# Fitting a nanobody to a Gp49-like protein

The site on this target, a phage-derived Gp49-like protein from Bacteroidota, poses a problem of mixed chemistry. Aromatic and aliphatic side chains lie among lysines and glutamates, across both helices and strands. A binder has to cover the greasy surface without leaving the neighboring charges short of water or partners. All the structures and binding outcomes described here are computed, and none has been measured.

Target sequence: MNKKRELYFFKNYFEEFYEAQADKVKKKIIWTLKVIEEIDRIPDIYLKHLKNTTGLYEIRVQVGNNIFRIFCFFDLDNIVVVGNGFQKKTQKTPKQQIERAEQIKREYYESKK

Starting nanobody (VHH): QVQLVESGGGLVQAGGSLRLSCAASGSTDSIKETGWYRQAPGKQRELVAAIKRDGGTKYADSVKGRFTISRGNAKNTVYLQMNSLSVEDTAVYYCAALLLSFIEIPTSPSFYIYWGQGTQVTVSS

Here is the predicted structure of the unmutated complex.
Amino acid sequence: MNKKRELYFFKNYFEEFYEAQADKVKKKIIWTLKVIEEIDRIPDIYLKHLKNTTGLYEIRVQVGNNIFRIFCFFDLDNIVVVGNGFQKKTQKTPKQQIERAEQIKREYYESKK
Amino acid sequence: QVQLVESGGGLVQAGGSLRLSCAASGSTDSIKETGWYRQAPGKQRELVAAIKRDGGTKYADSVKGRFTISRGNAKNTVYLQMNSLSVEDTAVYYCAALLLSFIEIPTSPSFYIYWGQGTQVTVSS
């Protein structure tokens, strides 16, 4: 299957989150990232735009009752820059996690100058 | 679904050579990188070598210059040529498949979600 997008894991932000997860969660994350990489029109159950942000998206993963979100953004139309992740404990995404993702995005573009 | 089968392990004297094979079947087009890991008794699994679909390779420092990873003509087979073997190379060797494209091949085994059963390599002094 042809790749539609390139995943870029900026610094250690994603890896720090990923390595802390149980094996079942790691496996689900990998298959979800493969959907992001390969599927032309990604269903909202996997990837959703975050309103009132500077173009952040959340990668959506669920394993049983455990809900995980991984923030990302697009650089050029086909590069997905993957940042921080967290386990969602409430129905709302914590403002602190969004602010962290915005800071990671700023750091990314500053490093390109 | 991806299945990986290792072969080629065995007993060899120090200074000798072995060639390991990893045959992949099933959804092999999903594989972006194939790696060889090893685990000695009482130690953690460690990356030995990996090869990307495009041919890029990575080696652990302890095996550089002695081991060579390559892809066979059949595309679904990956080889590990092991030369100048020492007792410290004694381990179970595992083939593993990575389904995502990384800019740098990860050293952590947790990113590989398909594994073979392993083949024993024993180096006698």
């Amino acid at each position: 299957m042809n790749k539609k997008r390139e995943l870029y894991f900026f610094k250690n932000y994603f890896e720090e989150f990923y390595e802390a997860q149980a094996d079942k969660v790691k496996k689900k994350i990998i298959w979800t990232l493969k959907v992001i990489e390969e599927i032309d029109r990604i269903p909202d159950i996997y990837l959703k735009h975050l309103k009132n942000t500077t173009g952040l998206y959340e990668i959506r993963v669920q394993v049983g009752n455990n809900i995980f979100r991984i923030f990302c953004f697009f650089d050029l139309d086909n590069i997905v820059v993957v940042g921080n992740g967290f386990q969602k404990k409430t129905q709302k995404t914590p403002k602190q996690q969004i602010e962290r993702a915005e800071q990671i995005k700023r750091e990314y573009y500053e490093s390109k100058k | 679904q991806v299945q990986l089968v290792e072969s080629g392990g065995g007993l060899v004297q120090a200074g000798g050579s072995l060639r390991l094979s990893c045959a992949a079947s099933g959804s092999t087009d999903s594989i972006k990188e194939t790696g060889w890991y090893r685990q000695a008794p009482g130690k953690q699994r460690e990356l030995v070598a990996a090869i990307k679909r495009d041919g890029g390779t990575k080696y652990a420092d302890s095996v550089k210059g002695r081991f060579t990873i390559s892809r066979g003509n059949a595309k679904n087979t990956v080889y590990l040529q092991m030369n100048s073997l020492s007792v410290e190379d004694t381990a179970v060797y595992y083939c593993a498949a990575l389904l995502l494209s990384f800019i740098e091949i990860p050293t952590s085994p947790s990113f590989y979600i398909y594994w073979g059963q392993g083949t024993q390599v024993t180096v006698s002094s």

Numbering is sequential along each chain and follows no antibody scheme. Each step makes one mutation in the incumbent, the best design so far, and ranks the variant against it.

## The helix face around the target's K34

Problem 1. In CDR3, the binder's L99 rests against the target's W31 and K34 and makes a backbone hydrogen bond to K34. What is the effect of L to Y at position 99?

Solution. The mutation is computed to be unfavorable, and leucine stays. No reliable pose emerges, so it is only an inference that the rigid ring is too bulky here.

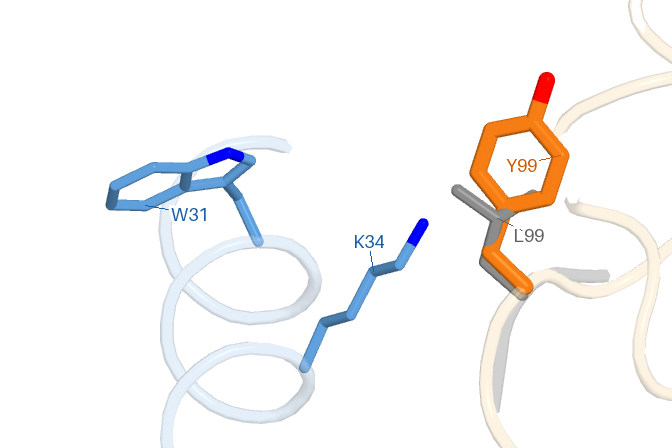
L to Y at position 99 beside the target's W31 and K34, with the old side chain gray, the new one orange and target residues blue. Here and below, any dashes link polar atoms that lie close in one sampled model; some don't hold up in repeat predictions, and the text doesn't count them.

Problem 2. L to A at position 99 trims the side chain touching the target's W31 and K34 to a methyl group. How does it fare?

Solution. This variant is expected to be a weaker binder and is dropped. Its placement is uncertain, but alanine probably covers too little of the helix's nonpolar surface.

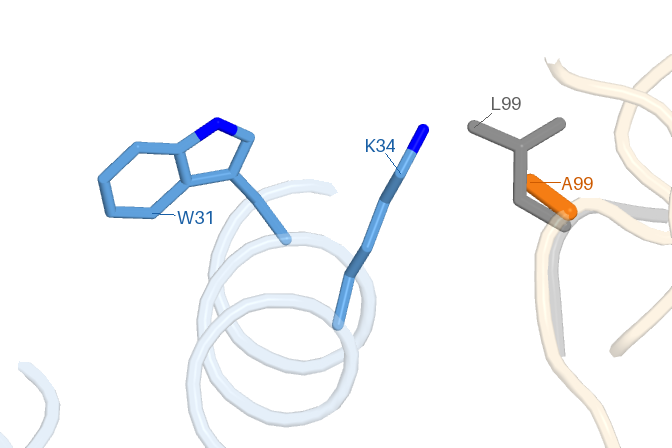
L to A at position 99, with the target's W31 and K34.

Problem 3. The binder's L100 nestles against the target's I30, L33 and K34. What follows from L to W at position 100?

Solution. Tryptophan is computed to be unfavorable, so the incumbent holds. The complex cannot be modelled with confidence. A broad, flat indole may fit poorly where a compact leucine sits among helical side chains.

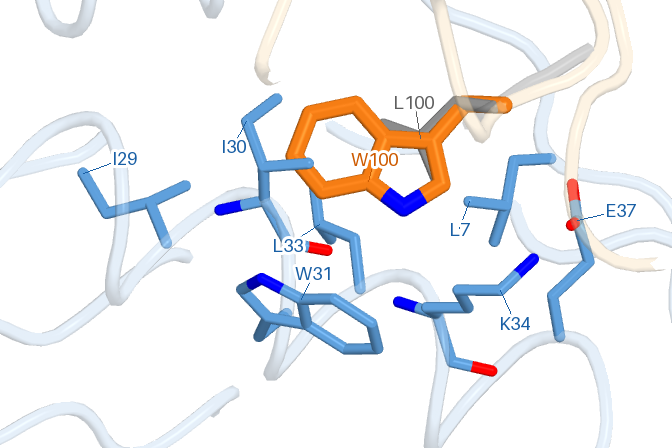
L to W at position 100, laid onto the earlier pose among target residues including I30, L33 and K34.

## The patch around the target's Y18 and E19

Problem 4. Further along CDR3, the binder's F111 leans on the target's Y18. How does F to I at position 111 compare?

Solution. A much weaker binder is expected, and phenylalanine is kept. There is no trustworthy pose to inspect. Both residues are hydrophobic, so shape may be the issue: isoleucine branches right beside the backbone.

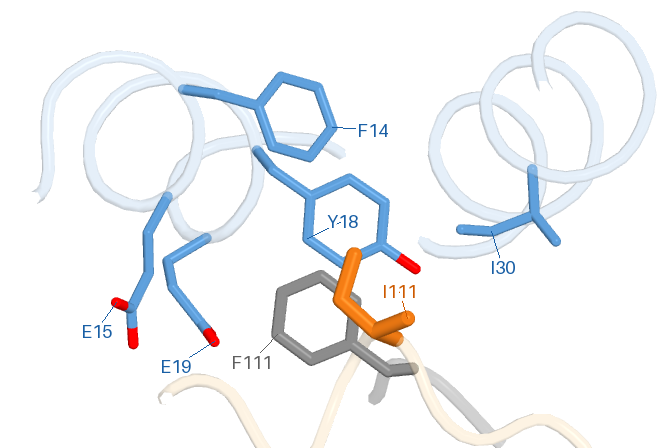
F to I at position 111, with the target's F14, E15, Y18, E19 and I30.

Problem 5. The binder's S108 forms a hydrogen bond with the target's E19. What does S to H at position 108 do?

Solution. It is computed to be unfavorable and is set aside. The bound arrangement is unclear, but the larger imidazole may be unable to reproduce the bond between a short hydroxyl side chain and the carboxylate.

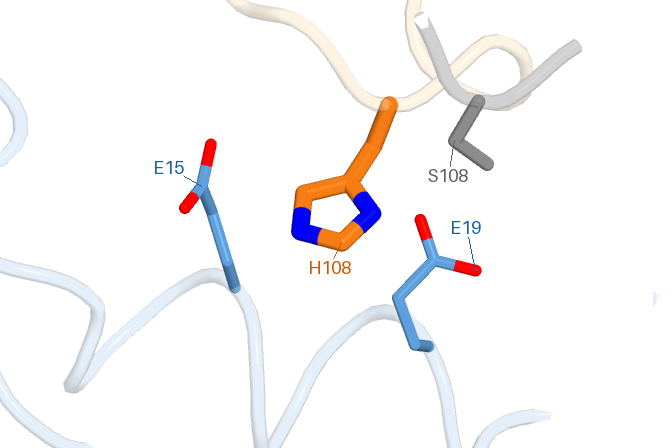
S to H at position 108, near the target's E15 and E19.

Problem 6. The binder's S110 also hydrogen-bonds to the target's E19, and makes a backbone hydrogen bond to its Y18. What happens with S to D at position 110?

Solution. Aspartate is computed to be strongly unfavorable, so serine remains. Although no dependable pose is available, the likely cause is that a hydrogen-bond donor becomes a negative charge facing a glutamate.

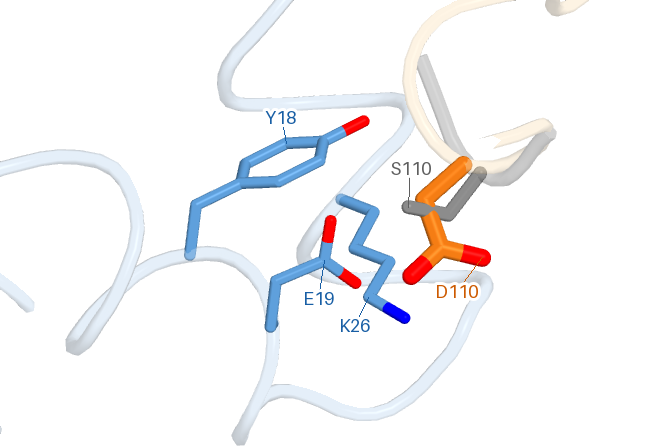
S to D at position 110, laid onto the earlier pose beside the target's Y18, E19 and K26.

## The helix face and the binder's CDR1

Problem 7. L to Y at position 100 puts a phenol where leucine meets the target's I30, L33 and K34. How does the variant rank?

Solution. It is expected to be a far weaker binder and is discarded. It has no well-defined pose. As with tryptophan, a large ring may be the wrong shape for this spot.

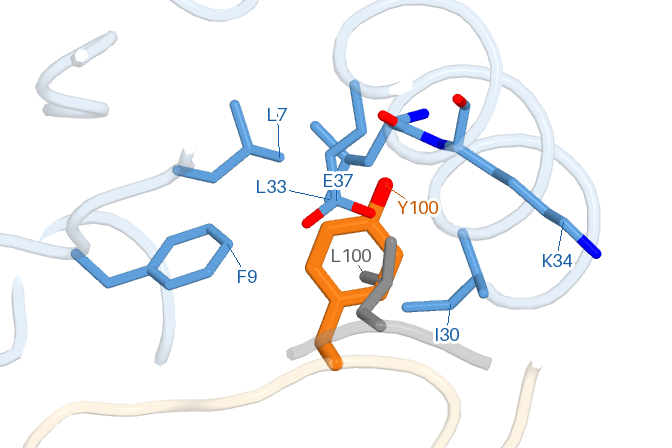
L to Y at position 100, with the target's L7, F9, I30, L33, K34 and E37.

Problem 8. L to I at position 99 moves the branch point of the side chain lying on the target's W31 and K34. What is the result?

Solution. The mutation is computed to be strongly favorable, and this variant becomes the incumbent. The binder's I99 keeps leucine's contacts and also reaches the target's I30. Nearby, the binder's S101 and I103 form backbone-to-backbone hydrogen bonds with the target's strand residue L7, which the binder's F102 now touches too. In exchange, the binder's S30 loses its bond to the target's K34, and its I113 leaves the target's K27 and I30. In this background, isoleucine may help CDR3 settle along the strand.

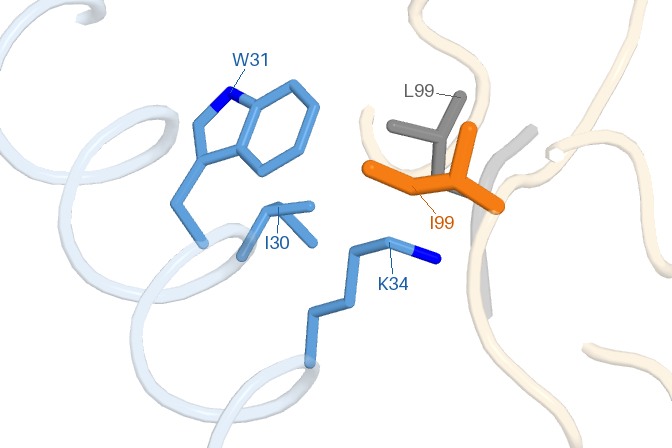
L to I at position 99, against the target's I30, W31 and K34.

Problem 9. The binder's E33, in CDR1, has no persistent contact with the target. What comes of E to I at position 33?

Solution. A stronger binder is expected, and the mutation is carried forward. The isoleucine makes no lasting target contact either, although the binder's S110 now rests against the target's K26. The contacts do not readily explain the gain.

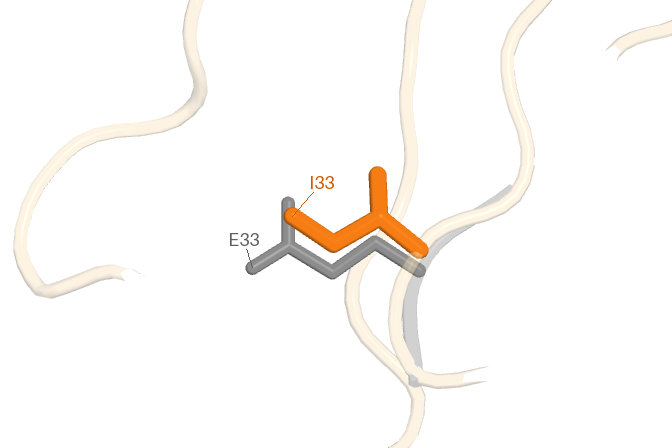
E to I at position 33, with no target residue close enough to draw.

## The C-terminal side of CDR3

Problem 10. In the incumbent, the binder's F111 touches the target's F9, F14, E15 and Y18. What does F to L at position 111 change?

Solution. Predicted binding is about the same, so phenylalanine stays. Leucine retains only the target's F9 and Y18, and the binder's I113 loses touch with the target's W31. Leucine, like phenylalanine, branches further from the backbone than isoleucine, which may explain why it is tolerated. Step 4 used a different incumbent, however, so the comparison is loose.

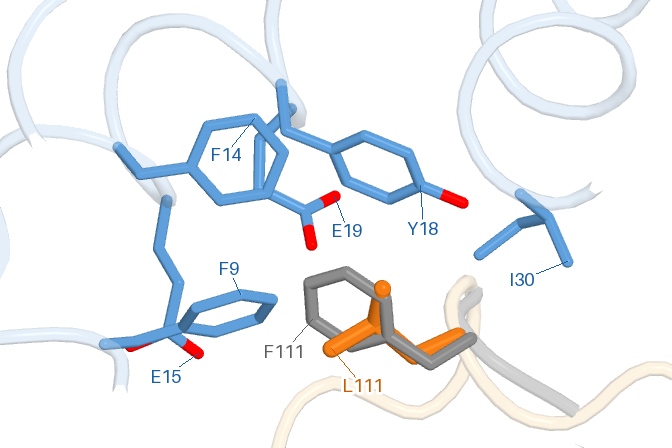
F to L at position 111, among target residues including F9, F14, E15 and Y18.

Problem 11. S to W at position 108 replaces the hydroxyl bonded to the target's E19 with an indole. How does this fare?

Solution. The exchange is computed to be unfavorable and is not kept. Tryptophan lies against the target's E15, but the bond to E19 is gone, and the binder's I113 parts from the target's W31. Together with histidine, this suggests that bulk is a poor substitute for serine's hydrogen bond.

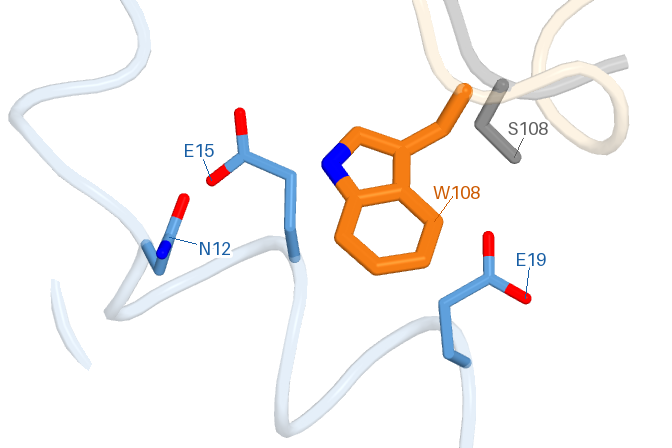
S to W at position 108, near the target's N12, E15 and E19.

Problem 12. The binder's I113 sits against the target's W31. What is the effect of I to Y at position 113?

Solution. The variant is expected to be a weaker binder, and isoleucine remains. Tyrosine touches the target's I30 and W31 and hydrogen-bonds to W31, but the binder's I99 stops packing against the target's K34. The ring may make its contacts at the expense of a neighbor's fit.

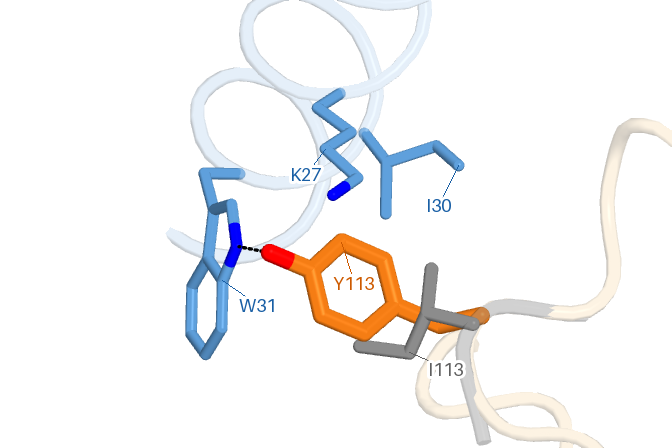
I to Y at position 113, with the target's K27, I30 and W31.

## Where helix meets strand

Problem 13. The binder's L100 now contacts the target's L7, I30, L33, K34 and E37. What does L to Y at position 100 do in this setting?

Solution. It is again computed to be strongly unfavorable, leaving the incumbent in place. Tyrosine trades the target's K34 for F9 and hydrogen-bonds to the backbone of its I30. The pose shifts: the binder's S101 and I103 pair with the backbone of the target's F9, and S101 meets the target's Y8, while the binder's I99 loses its packing against the target's I30, W31 and K34. Making room for the ring seems to pull this neighbor off the helix.

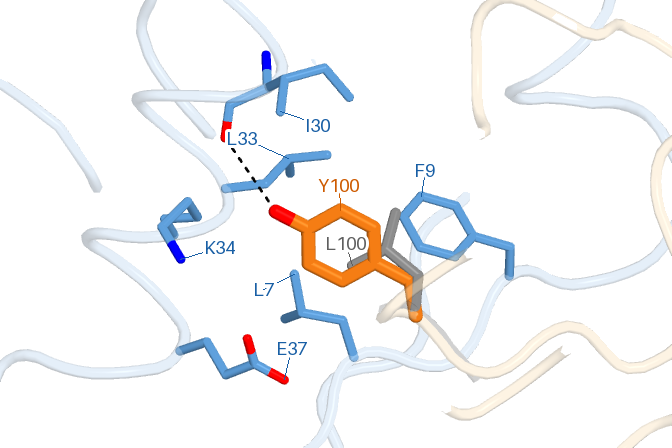
L to Y at position 100, with the old binder laid onto the new pose near the target's L7, F9, I30, L33, K34 and E37.

Problem 14. The binder's F102 covers the target's strand residues L7 and F9. How does F to V at position 102 compare?

Solution. Valine is computed to be favorable and joins the incumbent. It touches the same target residues, while the binder's D54, in CDR2, comes near the like-charged E6 of the target. These contacts do not account for the improvement. One possibility is that valine's preference for an extended backbone suits a segment paired with a strand.

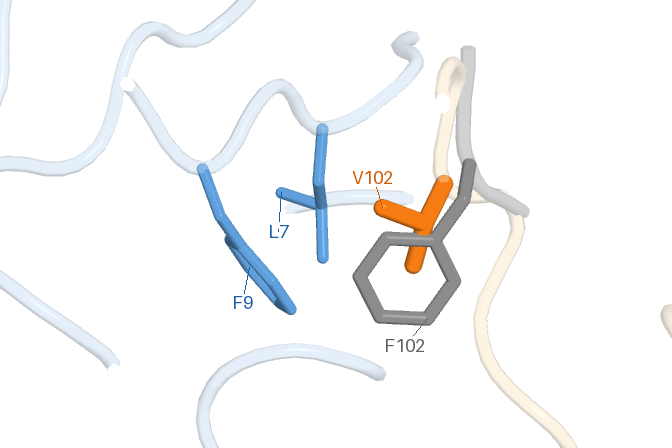
F to V at position 102, against the target's L7 and F9.

Problem 15. The binder's S101 pairs with the backbone of the target's L7 and makes a backbone hydrogen bond to its E37. What follows from S to Y at position 101?

Solution. The mutation is computed to be roughly neutral, so serine is retained. Tyrosine keeps both bonds and lies against the target's K3, E6 and E37, and the binder's I103 gains packing with the target's L7. The target's K34 is no longer close to the binder's like-charged K32, but loses its bond to the binder's I99. Gains and losses may cancel at a position that works mainly through its backbone.

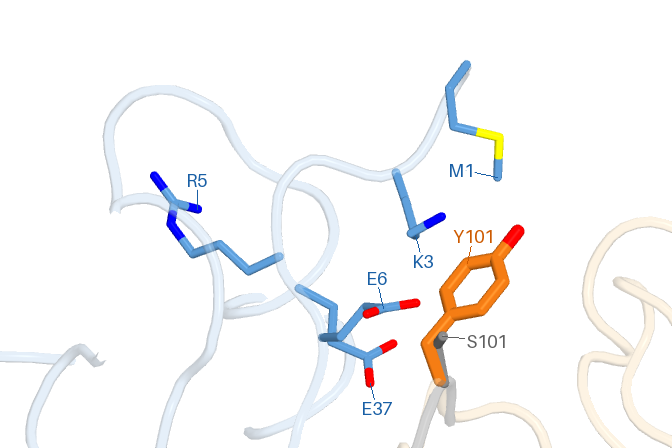
S to Y at position 101, near target residues including K3, E6 and E37.

Problem 16. The binder's I99 touches the target's I30, W31 and K34, with a backbone hydrogen bond to K34. What happens with I to L at position 99?

Solution. The variant is expected to bind about as well, and the incumbent stands. Leucine still touches the target's W31 and K34 but loses I30 and the hydrogen bond, and the binder's I113 slips off the target's W31. The contacts do not explain why this swap matters so much less than in step 8. Isoleucine's advantage appears to depend on the rest of the binder, which now differs at positions 33 and 102.

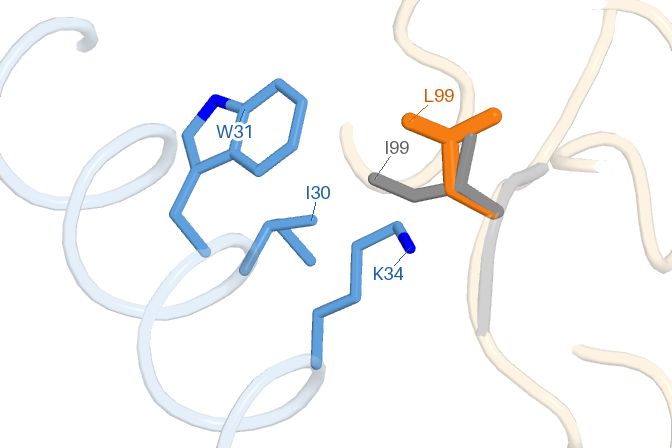
I to L at position 99, with the target's I30, W31 and K34.

## The whole interface

The best design in the series combines L to I at position 99, E to I at position 33 and F to V at position 102. It is expected to be a much stronger binder than the start, and its interface is modelled with confidence.

Final sequence: QVQLVESGGGLVQAGGSLRLSCAASGSTDSIKITGWYRQAPGKQRELVAAIKRDGGTKYADSVKGRFTISRGNAKNTVYLQMNSLSVEDTAVYYCAALILSVIEIPTSPSFYIYWGQGTQVTVSS

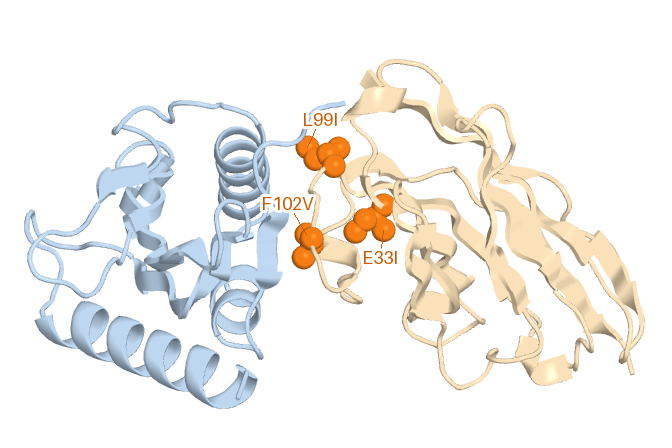
The final complex, with the target pale blue, the binder pale orange and the side chains that differ from the start as orange spheres.

The predictions favor an interface carried by CDR3, with medium-sized aliphatic side chains on the target helix that bears I30, W31, L33 and K34. That means isoleucine or, depending on background, leucine at binder position 99, leucine at 100 and isoleucine at 113. Along the target's strand, they favor backbone pairing from binder positions 101 and 103 to the target's L7, with valine between them at 102. Away from direct contact, isoleucine is preferred to glutamate at binder position 33.

Around the target's Y18 and E19, the models prefer small hydrogen-bond donors, the serines at binder positions 108 and 110, and phenylalanine or leucine at 111. They argue against the large rings tried at binder positions 99, 100, 108 and 113, even where these add contacts, and against alanine at 99, isoleucine at 111 and a negative charge at 110.